Mutating a nanobody against a Lokiarchaeota HTH asnC-type protein

The target was the HTH asnC-type domain-containing protein from Candidatus Lokiarchaeota, possibly just one domain of it.

Target sequence: MSTITKLDDIDKAIINMLQKDPSITHSQIAKKLDRSQPAIGARIKKLNENGILATQIGVDFSNPDVNSVLNLVKVELTTSNPEDVFALSKVCPYIINALKTSGEYNVLMFMACSSLKRLDTILDRHFRNKEYVRKIQMDLITSYAHPFILPVDFMSENFENPDDPCKITTCPYCETLLSKEKDKK

Starting nanobody, numbered sequentially along the chain: QVQLQESGGGVVGPGGSLRLACAFSGRTSNIISVAWFRQTPGEERDFVAAIFWSGGLASYGDFVEGRFTITRDNAKNTVNLQMNFLKPEDTADYYCAALVELRYKDFALYWGQGTQVTVSS

Every structure and binding outcome here was predicted by computer, and none was measured.

1. We begin with I to E at position 32, in the nanobody's CDR1, which made for a worse predicted binder than the start. I32 had rested against the target's K90 and V91, whereas the glutamate formed a salt bridge with K90 and lost V91. The charge pair apparently did not repay the lost nonpolar contact, and I32 stayed.

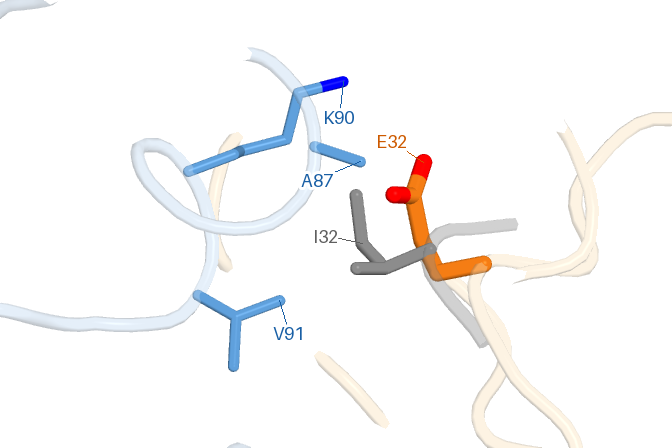
I to E at position 32 beside target A87, K90 and V91, with the old side chain gray, the new one orange and the target's residues blue. Only one of the repeated predictions is pictured each time, with dashes for its possible hydrogen bonds; a bond that most other predictions lack is treated as absent in the text.

2. In simulations, the variant with K to F at position 105, in CDR3, was predicted to bind about as favorably as the current lead, still the starting design. The lysine had hydrogen-bonded to the target's backbone at S89, K90 and C92. The ring lay against target V152 and D153 instead, and the nanobody shifted, taking its F37 and F47 off target L178. This looked like an even trade, and it was not kept.

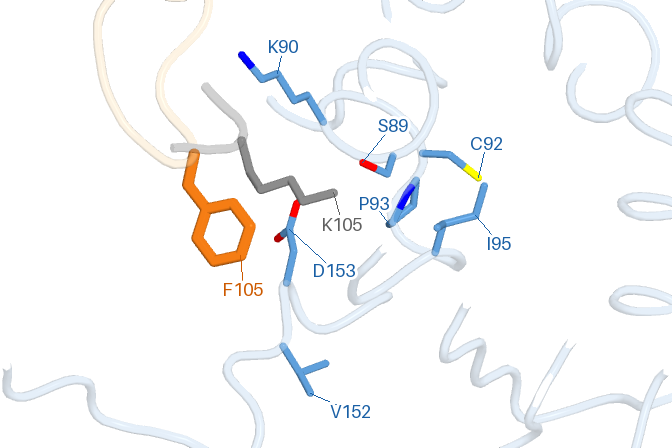
K to F at position 105, with target K90, C92, V152 and D153.

3. L to D at position 109, also in CDR3, left the predicted hold on the target about as it was. The leucine had no lasting contact, and the aspartate found a hydrogen bond to target T169. But the pose moved and the same contacts with target L178 disappeared, perhaps cancelling any gain. The current lead stood.

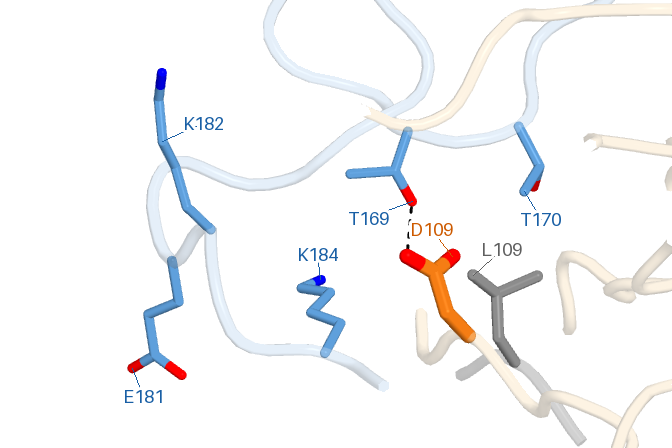
L to D at position 109, near target T169 and T170.

4. With K to R at position 105, affinity was estimated to be higher than the current lead's. Like lysine, arginine bonded to the target's backbone at S89 and C92, but it exchanged K90 for I95 and also leaned on P93. Its broad, flat guanidinium group can donate to several carbonyls at once, which probably suited this exposed backbone. This variant became the current lead.

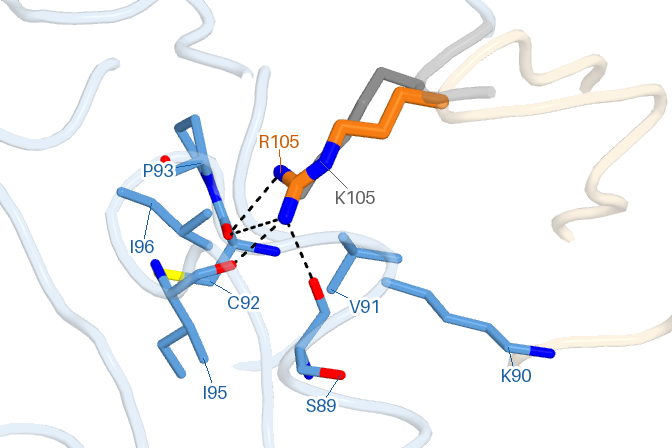
K to R at position 105, among target S89, C92, P93 and I95.

5. R to N at position 105 made for a weaker binder in the prediction. Asparagine can donate hydrogen bonds too, but it was presumably too short here: the backbone bonds and the P93 contact gave way to a faint brush with target K90. The nanobody moved, losing contacts with target E175, Y173 and P151, so R105 remained.

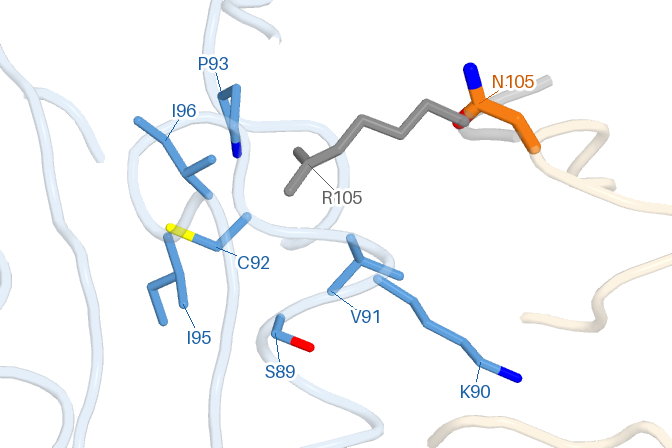
R to N at position 105, with target S89, K90, C92, P93 and I95.

6. The variant with A to M at position 35, in CDR1, was predicted to bind more favorably and took over as the current lead. Neither residue touched the target consistently, so the contacts did not explain the gain. Methionine may have filled space within the nanobody, but that is a guess.

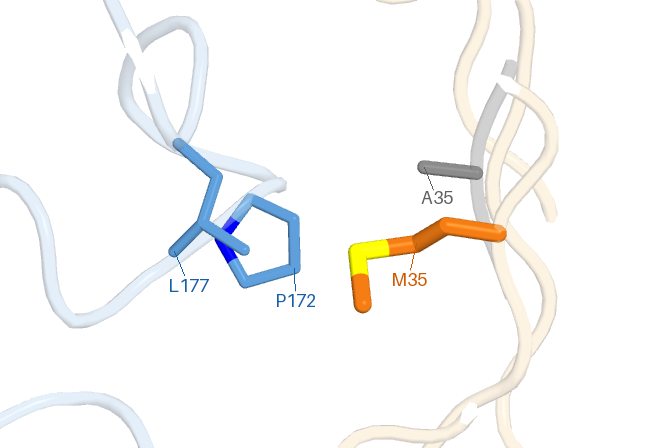
A to M at position 35, with target P172 and L177.

7. Two CDR2 mutations together, S to N at position 54 and S to F at position 59, tightened the predicted hold, and both were carried forward. Position 54 touched target E83 before and after. At 59, serine had met only target Y173, while phenylalanine covered P172 as well, although the nanobody's F52 lost Y173. Proline and tyrosine make good partners for an aromatic ring, but this step alone could not divide the credit.

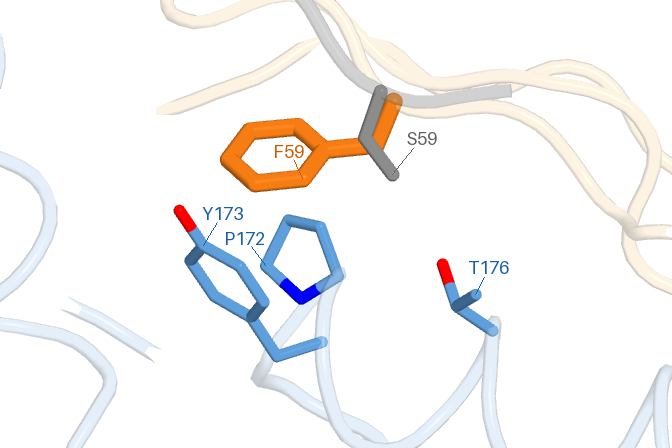
S to F at position 59, beside target P172 and Y173.

8. For F to Y at position 52, in CDR2, estimated affinity was close to the current lead's. Both rings sat against target D84, A87, L88 and P172, and the hydroxyl found no partner on the target. New backbone bonds elsewhere came with an unfavorable approach of nanobody D62 to target D183. F52 was retained.

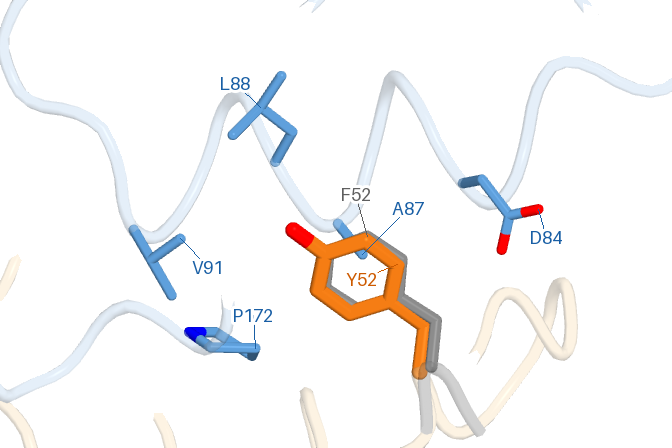
F to Y at position 52, against target D84, A87, L88 and P172.

9. G to R at position 55, in CDR2, with F to Y at position 107, in CDR3, made for a far worse predicted binder. G55 had grazed target E83 and D84, and F107 had lain against target K90 and T170. Afterwards the nanobody could not be placed reliably, leaving no new contacts to interpret. Losing glycine's flexibility might have strained the loop, but either mutation could have been responsible, and both were dropped.

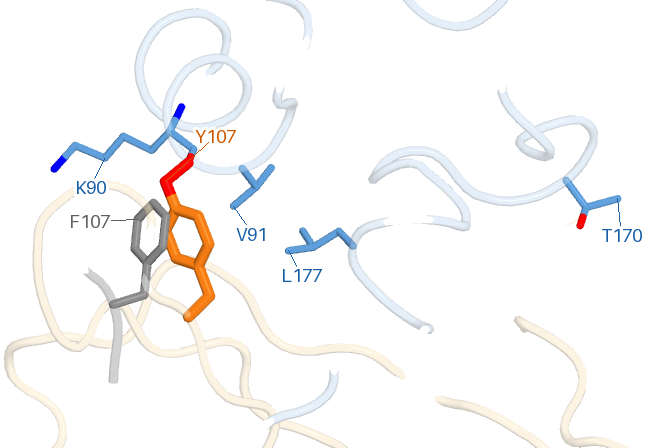
F to Y at position 107, with target K90, V91 and T170.

10. In simulations, Y to W at position 104, in CDR3, gave more favorable predicted binding and a new current lead. Tyrosine had reached only target P151, while the larger indole spread across P151, V152 and D153, a plausible source of the gain. Next door, the nanobody's R105 exchanged its backbone bonds to target S89, C92 and I95 for one to K90. Nanobody D62 also bonded to target S179 through its backbone, while nearing the like-charged D183.

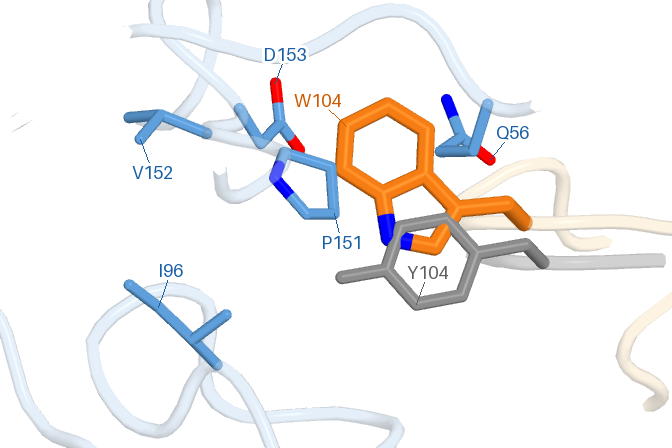
Y to W at position 104, along target P151, V152 and D153.

11. I to W at position 32 left the modelled hold much looser. Tryptophan kept isoleucine's contacts with target A87, K90 and V91 and even added a bond to the A87 backbone, while nanobody R105 regained its earlier bonds. Yet the pose changed: framework residues F37 and F47 left target E175, and framework D46 lost its salt bridge to target K182. The bulky ring seemingly levered the nanobody out of position, and I32 stayed.

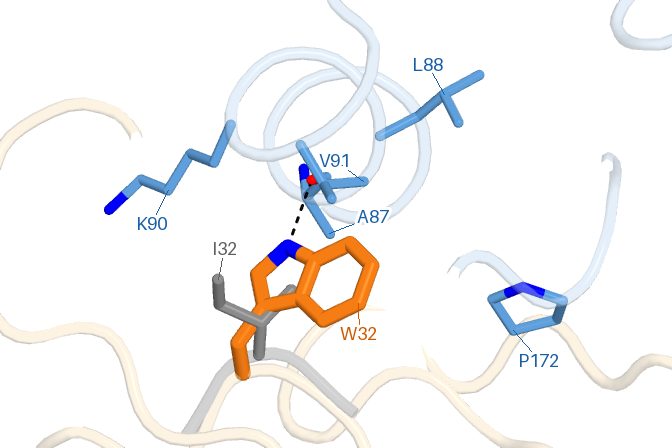
I to W at position 32, against target A87, K90 and V91.

12. With N to S at position 54, a return to the original residue, affinity was estimated to be about level with the current lead's. Either side chain touched target E83, which suggests that F59 supplied the gain in step 7. N54 was left in place.

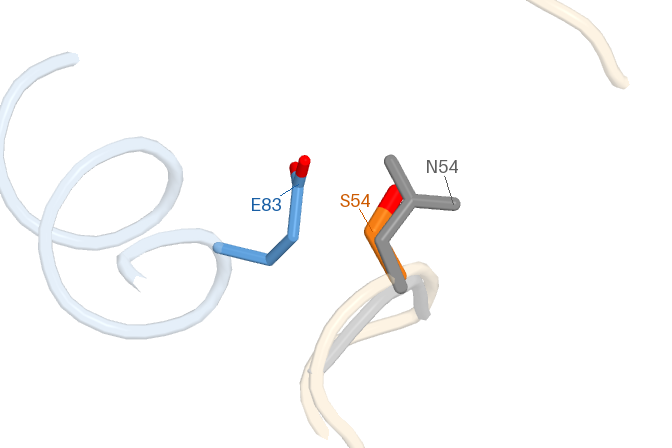
N to S at position 54, next to target E83.

13. I to L at position 32, combined with W to L at position 104, made for a poorer predicted binder. L32 met the same three target residues as isoleucine, but L104 gave up target P151, V152 and D153 and only skimmed Q56. The nanobody settled differently, gaining contacts with target Y173 while losing framework contacts with E175 and K182. The missing indole was the likelier cause, though neither mutation was isolated and neither was kept.

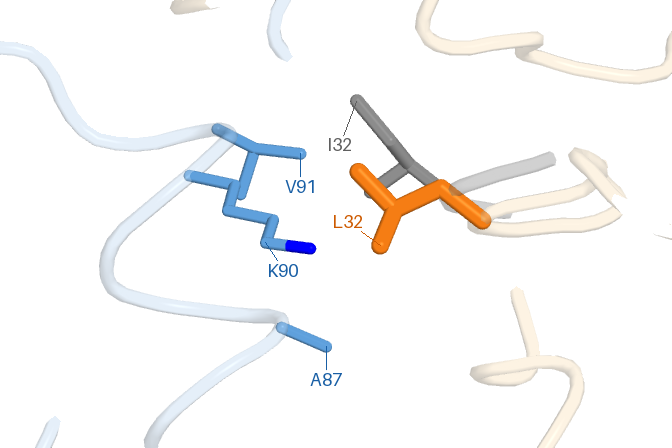
I to L at position 32, with target A87, K90 and V91.

14. The variant with R to Y at position 105 was computed to bind less favorably than the current lead. There, arginine bonded to the target's K90 and V91 backbone and to S156, and formed a salt bridge with D153. Tyrosine still lay against P93 and D153, but offered one backbone bond, to C92, and no charge. Contacts with target K182, E175 and P172 also went. Bulk apparently could not replace arginine's polar network, so R105 stayed.

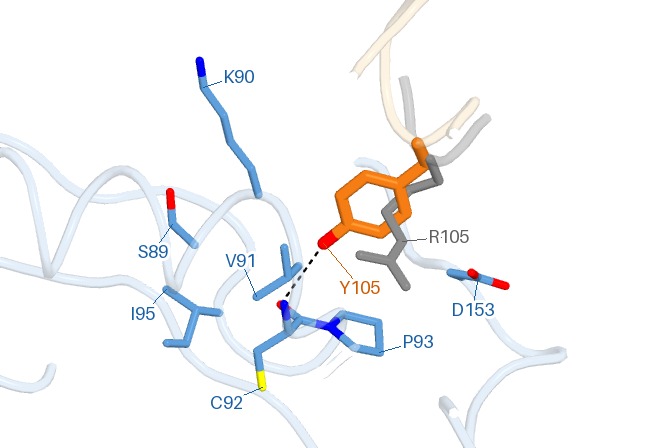
R to Y at position 105, among target K90, V91, C92, P93 and D153.

15. E to S at position 101, in CDR3, left the computed hold essentially unchanged. The salt bridge to target K90 vanished, and serine made no stable contact. That pair may have been worth little, as is common in water, although nanobody D62 also moved away from target D183, possibly offsetting the loss. E101 remained.

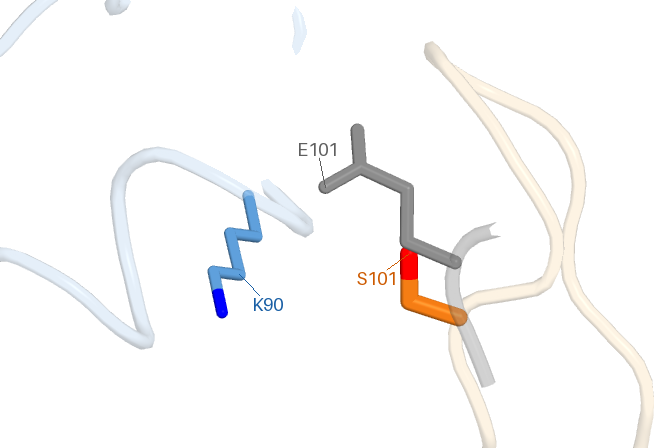
E to S at position 101, near target K90.

16. For F to I at position 107, predicted affinity was similar to the current lead's. The ring had touched target K90, and isoleucine touched V91 instead. Nanobody R105 lost its salt bridge to target D153 but recovered backbone bonds to S89 and C92. Either nonpolar side chain seemed adequate, and F107 was kept.

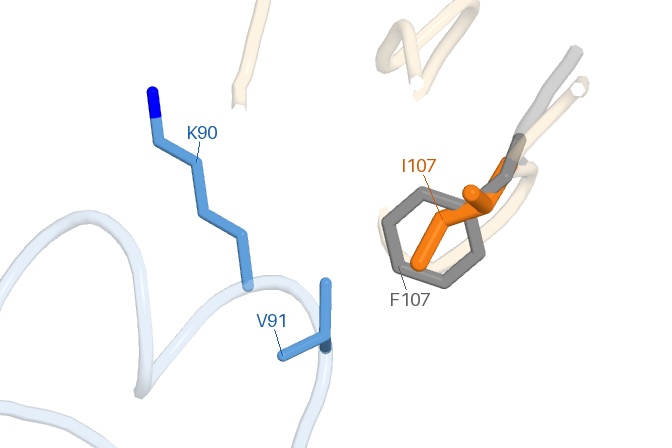
F to I at position 107, beside target K90 and V91.

17. F to A at position 52 made for a worse binder in the model. The ring had bridged target D84, A87, L88 and P172, while alanine made only glancing contact with D84, A87 and Y173. The pose slipped, and the framework lost contacts with target E175, T176 and K182. The ring probably helped seat the whole nanobody, and it stayed.

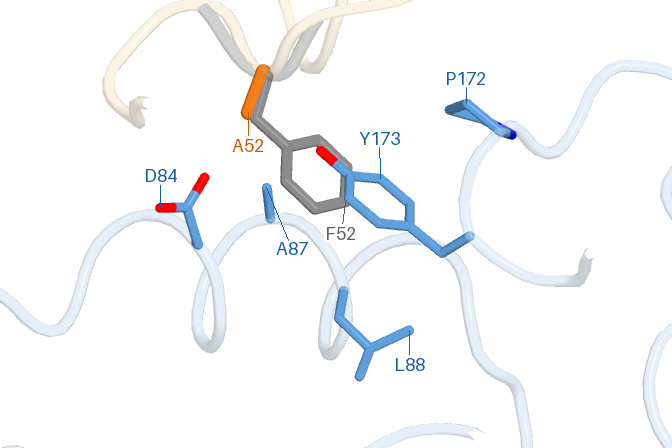
F to A at position 52, with target D84, A87, L88, P172 and Y173.

18. In simulations, the variant with L to H at position 57, in CDR2, was predicted to bind less favorably than the current lead and was set aside. Both residues made a backbone bond to target D84 and lay against D84 and Y132, so local contacts did not explain the drop. The more polar ring may have fitted differently, since framework contacts with target E175 and S179 were lost.

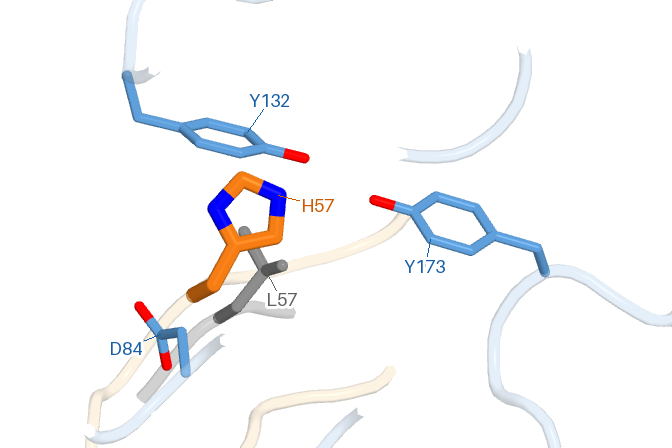
L to H at position 57, against target D84 and Y132.

The best design overall came from step 10. It carried M35, N54, F59, W104 and R105, and was predicted to bind far better than the start, with a confidently modelled interface.

Final sequence: QVQLQESGGGVVGPGGSLRLACAFSGRTSNIISVMWFRQTPGEERDFVAAIFWNGGLAFYGDFVEGRFTITRDNAKNTVNLQMNFLKPEDTADYYCAALVELRWRDFALYWGQGTQVTVSS

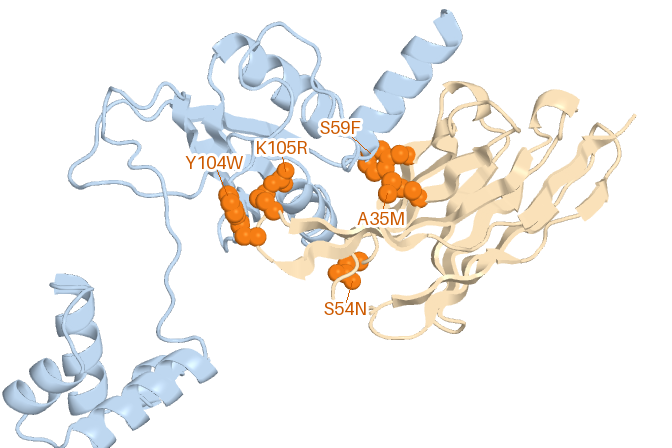
The whole final complex, with the target pale blue, the nanobody pale orange and the side chains that differ from the start as orange spheres.

So what did this target want? In CDR2, the predictions favored an aromatic ring at 52 over target A87, L88 and P172, probably another at 59 over P172 and Y173, and leucine at 57, whose backbone joined that of G56 in bonding to target D84. In CDR3, they favored tryptophan at 104 along target P151 to D153, and arginine at 105 for the target's exposed backbone and D153. In CDR1, they favored isoleucine at 32 and, for unclear reasons, methionine at 35. Positions 54, 101, 107 and 109 each tolerated a substitution.

The predictions argued against acid or great bulk at 32, alanine at 52, histidine at 57, asparagine or tyrosine in place of R105, and R55 together with Y107. They also cautioned against buying one local bond at the cost of the overall fit, since variants predicted to be weaker repeatedly lost the framework's contacts with target E175 and K182.